# Fitting a nanobody to a Sebaldella DUF2188 protein

A glutamate stood out from a helix on the target, a DUF2188 domain-containing protein from Sebaldella, and the starting nanobody wrapped a loop around it, offering backbone hydrogen bonds to its acidic side chain.

Target sequence: MGINQHVILEDEEWQVKGDGNMQATKVFDSQEEAVSYAKEISTYEKSKLIIHDEDGEICKKYDYMKEPQ

Starting nanobody: QVQLVESGGGSVQAGGSLRLSCAASGRTSSVVLMAWFRQAPGKERENVAVILILIEATYYAESVKGRFTISRDNAKNTVYLQMNSLKPEDTAVYYCAAFATDDSSDDSYGVYRYWGQGTQVTVSS

Backbone model:
């Protein structure tokens, strides 16, 4: 099981951050780009992807921890 | 919606090299990972190598580390597997696969949804 990923707007940048990391793994101009990047991490690591809106509120979660039967 | 076509398989002597190619076509927007799998007679299919499409990070099964290299040509939507120092135990049908997500509503998931037809690799001693 891998580390959950967050997409969050900080310092006017859409940032991809892993749980427990203070620094962004990568930053982007748009939420869409950040989500695409973070999705690759979460799918490979079988973790959750938590997406925050511009106000910092969680607006979407994707759960890739689940295995196909 | 995504078609994968492998090529480059064949027969080689132990110690030889082969390069497999996987051309992807169709609607690839939901694809997040590409991978090579292999299945030897009487064995379960196993993951050999993975490449993340945007990040381009690569991962390998322990049995092939240092001998196999997965890579991607972004311009051609093609993934490669360079196989060096081949051993008889590498004999298998090799499959290209694409991992796609379905994130509709609250039921997100991902799976290796698209598979090529497979290409035979035979390594003789």

That glutamate was E40, flanked on the target's helix by Y37, K39, T43 and Y44. The nanobody's CDR1 and CDR2 loops covered the helix, while CDR3 reached toward the target's C-terminal stretch, from Y62 onward. Numbering runs sequentially along each chain, without an antibody scheme.

Nothing was measured in a laboratory: every structure and every effect came from computation. Each candidate carried swaps in the nanobody and was compared with the working design, the best one so far.

## 1. L52I, Y59F and T101I

In CDR2, L52 lay against target E40 and Y44, and Y59 against Y44; in CDR3, T101 met target K39 and Y64. The swaps were predicted to diminish binding sharply and were dropped. No reliable pose emerged, so the contacts could not explain the loss.

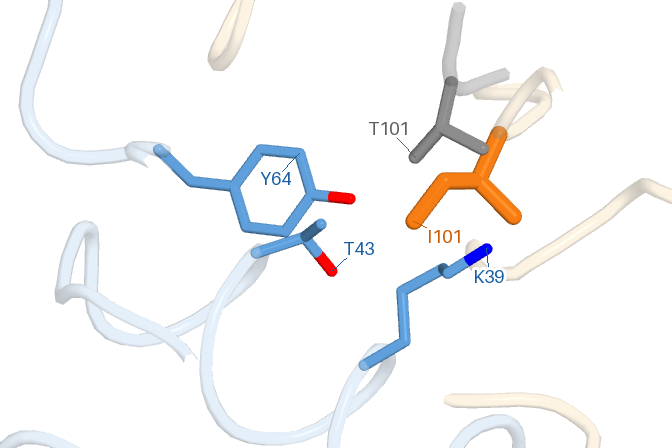
T101I near target K39, T43 and Y64, with the candidate laid onto the earlier pose (old side chain gray, new orange, target residues blue). In every panel, a dashed line is a polar contact in that particular model; the discussion ignores those that don't recur across predictions.

## 2. V32R, L54Q and G110W

V32 in CDR1 touched target K39, E40 and T43. L54 rested on target S36 and E40, and G110 grazed Y64 and P68. This candidate was expected to hurt badly and was discarded. Its pose was also uncertain, though crowding or the loss of nonpolar surface may have contributed.

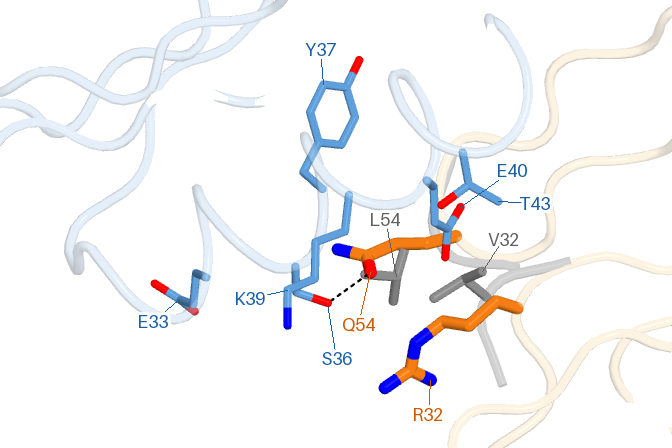
L54Q and V32R near target S36, K39, E40 and T43.

## 3. R113V

R113, in CDR3, had no lasting contact with the target. Replacing it was predicted to boost binding, and the candidate became the working design. V113 settled against target P68, and nanobody V111 gained contact with target T43. A compact, nonpolar side chain probably suited the proline ring better than a long, charged one.

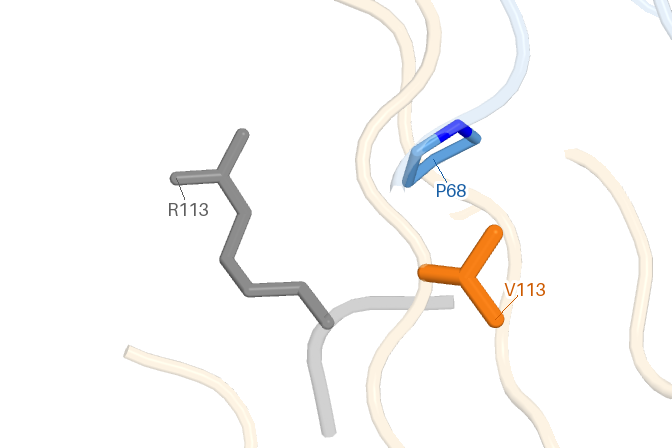
R113V beside target P68.

## 4. I55A and Y109N

I55 in CDR2 touched target Y37, E40 and I41, while Y109 in CDR3 leaned on target D63. The pair was predicted to be helpful and was carried forward. A55 retained Y37 and the backbone hydrogen bond to E40, and N109 met target Y62. Smaller side chains may have let the loops settle, though neither swap was tested alone.

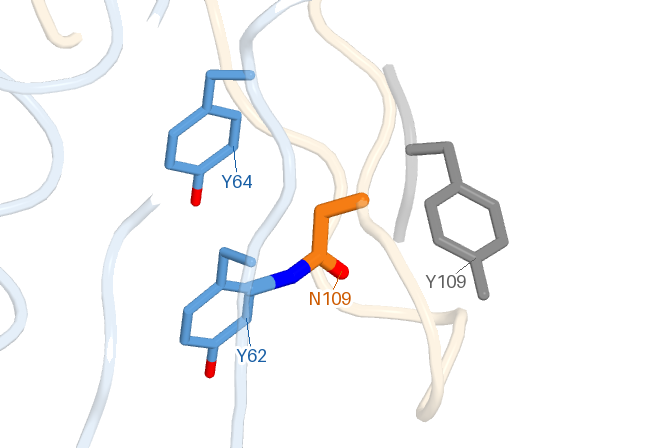
Y109N near target Y62 and Y64, with the old nanobody laid onto the new pose.

## 5. V50I, F99M and T101W

V50 contacted target Y44, F99 now lay on P68, and T101 touched Y64. These swaps were predicted to be very harmful and were rejected. I50 stayed on Y44, M99 moved to target T43, and W101 reached K39, L49 and Y62. Nanobody V111 lost P68 and its backbone hydrogen bond with target Q69, and L52 lost E40. The bulky tryptophan may have displaced CDR3.

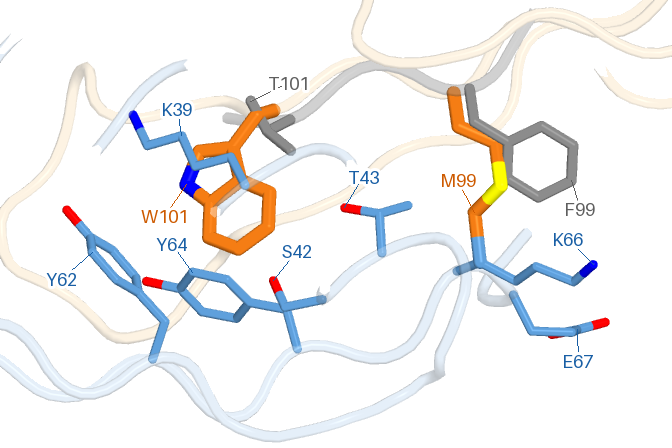
T101W and F99M near target K39, T43, Y62 and Y64.

## 6. L33F, L54F and T101V

L33 in CDR1 sat against target T43 and Y44. L54 touched target S36, Y37 and E40, and T101 touched Y64. The combination was expected to help, and it became the working design.

F33 and V101 kept their predecessors' partners. F54 spread across target F28, E33, S36 and Y37 while preserving the backbone bond to E40, and nanobody N109 gained a hydrogen bond to the backbone of target D63. The new rings plausibly covered the helix and its aromatic residues more fully.

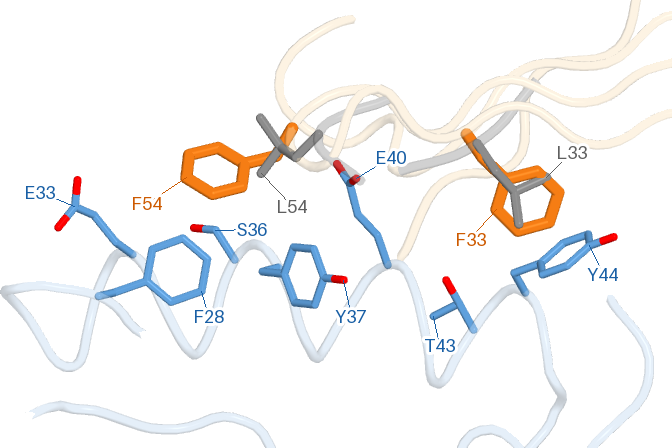
L54F and L33F near target F28, Y37, T43 and Y44.

## 7. A55D, D106R and N109H

A55 touched target Y37, D106 brushed K60, and N109 rested on Y62 while bonding to the D63 backbone. A steep fall in binding was predicted, so the working design stood. D55 formed a salt bridge with target K26, but R106 found no stable partner and H109 lost the D63 bond. Placing an acid near target E40 may have cost more than the salt bridge returned.

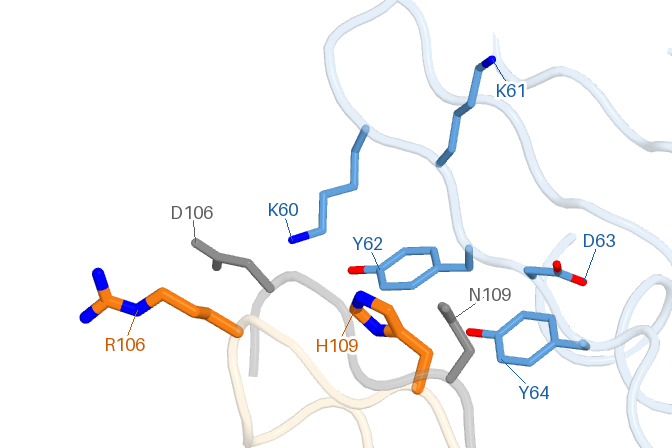
N109H and D106R near target K60, Y62 and D63.

## 8. F33I, N109R and Y112T

F33 covered target T43 and Y44, N109 engaged Y62 and D63, and Y112 in CDR3 lay against Q69. The set was expected to hurt considerably and was not kept. I33 retained both partners, R109 touched Y62 and Y64 without the D63 bond, and T112 only skimmed Q69. Nanobody V113 lost its backbone bond with Q69. Losing the ring at 33 and loosening CDR3 could both have mattered.

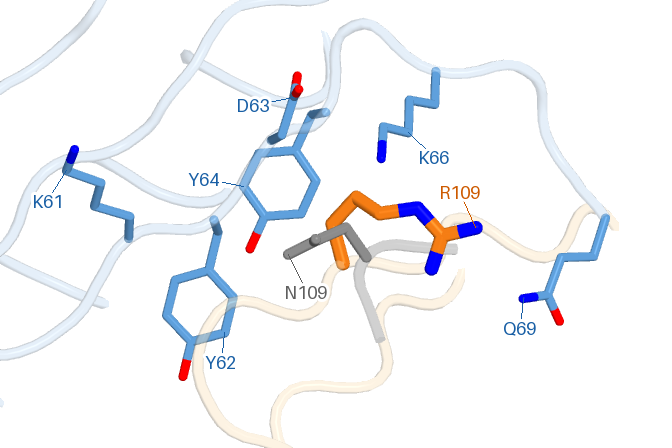
N109R near target Y62, D63 and Y64.

## 9. F33I, Y112S and V113L

F33 again started on target T43 and Y44, with Y112 on Q69. V113 touched target P68 and shared a backbone hydrogen bond with Q69. This candidate was predicted to diminish binding and was set aside. I33 and L113 preserved those contacts, while S112 hardly reached Q69. Isoleucine perhaps filled the space at 33 less well than a ring.

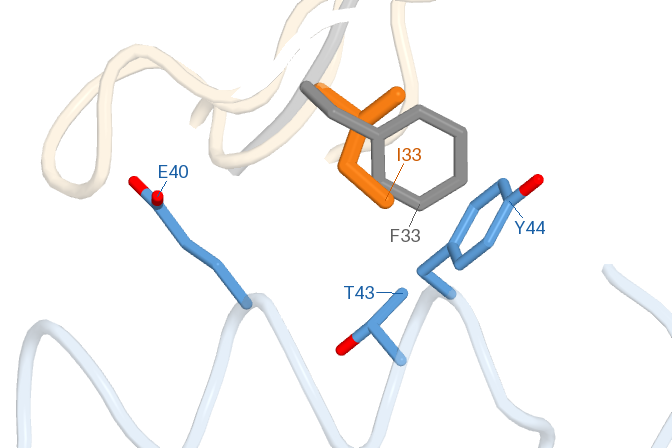
F33I beside target E40, T43 and Y44.

## 10. A57I, S105Y and Y112T

Neither A57 in CDR2 nor S105 in CDR3 touched the target consistently, whereas Y112 contacted Q69. Together the swaps were predicted to boost binding, giving a new working design. I57 reached target Y37, Y105 grazed K60, and T112 largely withdrew from Q69. Nanobody V32 gained target K39, although N109 lost its D63 bond. The added nonpolar contact with Y37 was a plausible, unproven source of the gain.

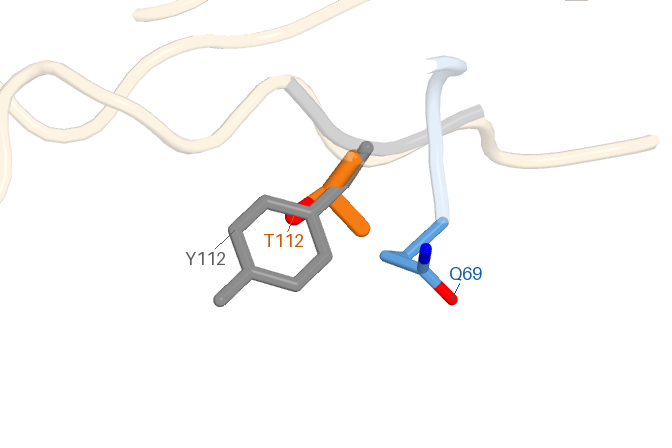
Y112T beside target Q69.

## 11. F33L, A55I and T112S

F33 lay on target T43 and Y44, A55 met Y37, and T112 was at the fringe of Q69. The swaps were predicted to be strongly harmful and were abandoned. L33 kept both partners, S112 brushed target P68, and I55 regained E40 and I41. However, nanobody I57 lost target Y37, F54 lost E33, and V32 lost K39. Isoleucine at 55 may have crowded its neighbors, though its effect could not be separated from that of F33L.

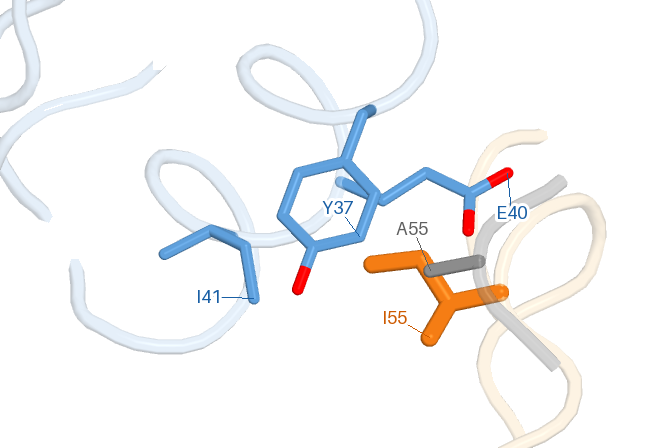
A55I near target Y37, E40 and I41.

## 12. Y105P

Y105 made only glancing contact with target K60. Proline was predicted to be harmless, leaving binding about level, and the working design kept its tyrosine. P105 had no persistent partner, while nanobody V101 picked up target K39. The ring at 105 apparently contributed little.

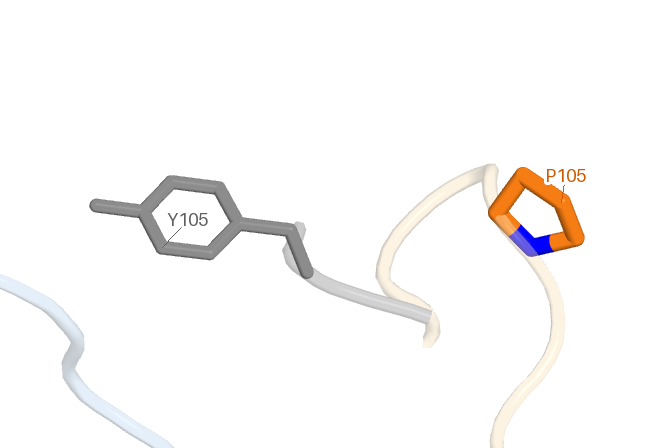
Y105P, with the old nanobody laid onto the new pose and no target residue close enough to draw.

## 13. F33L and N109Y

F33 rested on target T43 and Y44, and N109 by now only skirted D63 and K66. Restoring both starting residues was expected to hurt severely, and the candidate was declined. L33 held only Y44, while Y109 lay against target Y62 and Y64. Nanobody L52 lost Y44, F99 lost P68, and V101 traded Y64 for K39, suggesting that the loops had shifted.

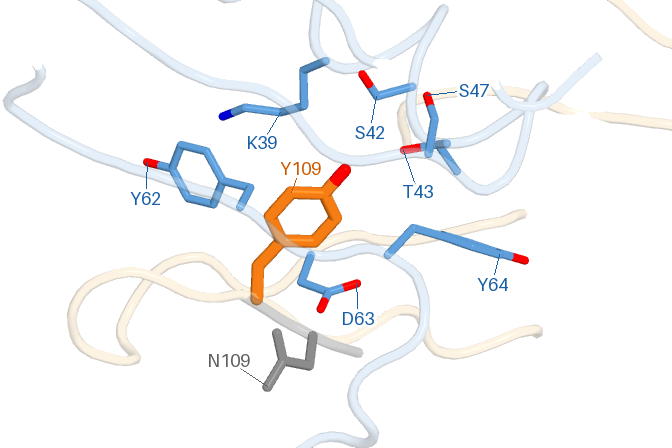
N109Y near target Y62, D63 and Y64.

## 14. F33L

Here the only swap removed the ring facing target T43 and Y44. It was predicted to diminish binding greatly, so F33 stayed. L33 touched the same residues, yet nanobody L52 lost target Y44 and V113 lost its backbone bond with Q69. The ring probably braced the wider interface, which would fit the setbacks in every candidate that replaced it.

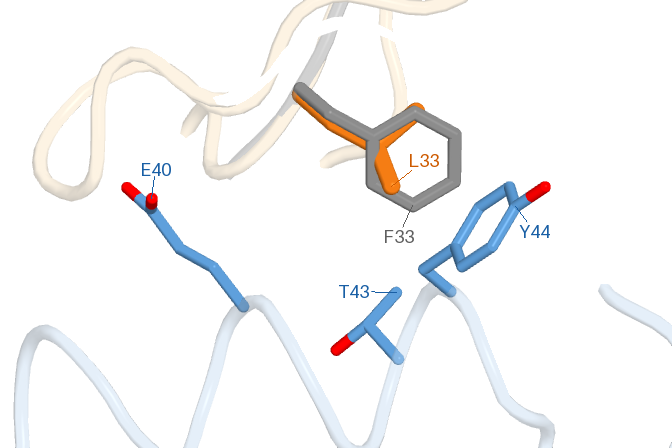
F33L beside target E40, T43 and Y44.

## 15. V113E

V113 sat on target P68, its backbone bonded to Q69. Glutamate was predicted to be harmful and was not adopted. E113 touched both residues and hydrogen-bonded to the Q69 backbone, but the backbone-to-backbone pairing was gone. A charge beside the proline ring was probably a poor exchange for valine's nonpolar surface.

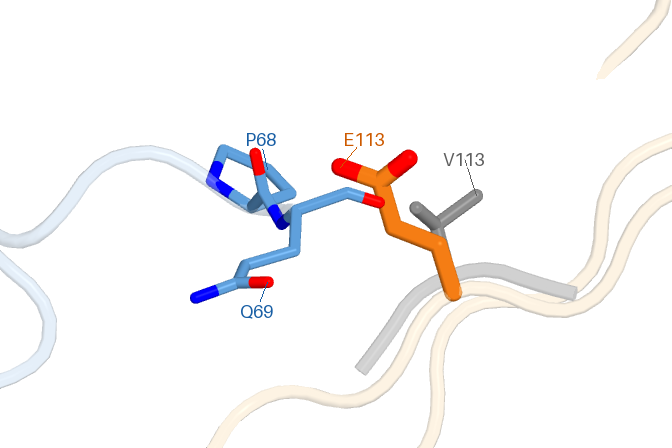
V113E beside target P68 and Q69.

## 16. V113Q

The same valine, on target P68 and Q69, was exchanged for an uncharged amide. This swap was expected to hurt, and valine remained. Q113 made no lasting contact, and nanobody V111 lost both P68 and its backbone bond with Q69. Arginine, glutamate and glutamine had all trailed valine, suggesting that long, polar side chains fitted poorly whatever their charge.

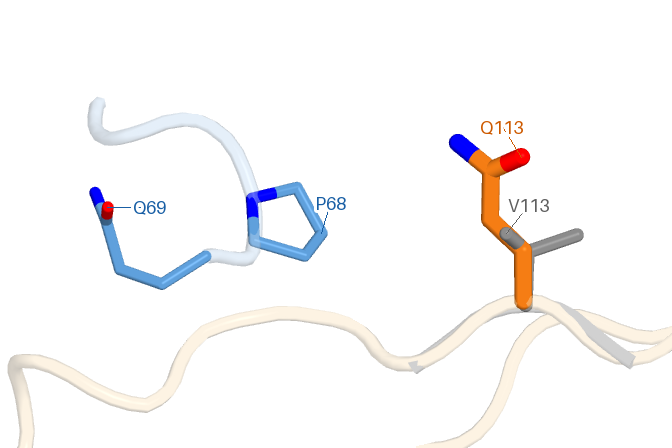
V113Q near target P68 and Q69.

## The resulting design

Candidate 10 was the best overall, with a confidently modelled interface and predicted binding far better than the start. It carried L33F, L54F, I55A, A57I, T101V, S105Y, Y109N, Y112T and R113V.

Final nanobody: QVQLVESGGGSVQAGGSLRLSCAASGRTSSVVFMAWFRQAPGKERENVAVILIFAEITYYAESVKGRFTISRDNAKNTVYLQMNSLKPEDTAVYYCAAFAVDDSYDDSNGVTVYWGQGTQVTVSS

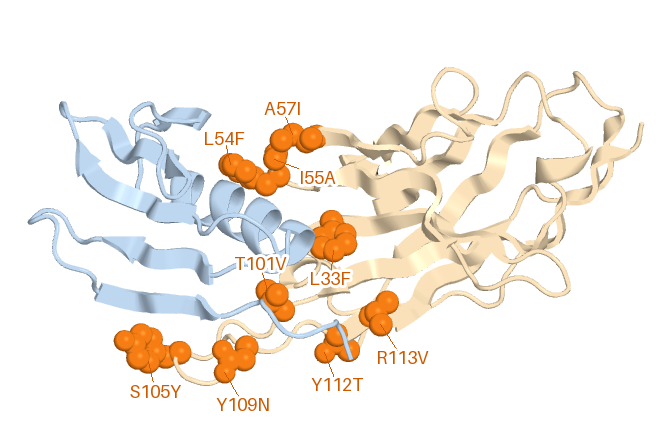
The final complex, with the target pale blue, the nanobody pale orange and side chains that differ from the start as orange spheres.

## What the predictions favored

On the target's helix, the predictions favored phenylalanine at nanobody position 33, against T43 and Y44, with V50, L52 and Y59 also surrounding Y44. The nanobody backbone at 53 to 55 held target E40. Around target Y37, the preferred arrangement was a ring at 54, a small residue at 55 and isoleucine at 57, although each arrived with other swaps.

Toward the target's C terminus, they favored valine at nanobody 113, joining F99 and V111 on target P68, with backbone pairing to Q69. Nanobody V101 met target Y64, and D103 kept its salt bridge with target K39.

The clearest things to avoid were leucine in place of the ring at 33 and long, polar side chains at 113. Evidence from grouped swaps also argued, less firmly, against residues larger than alanine at 55, valine at 101 or asparagine at 109.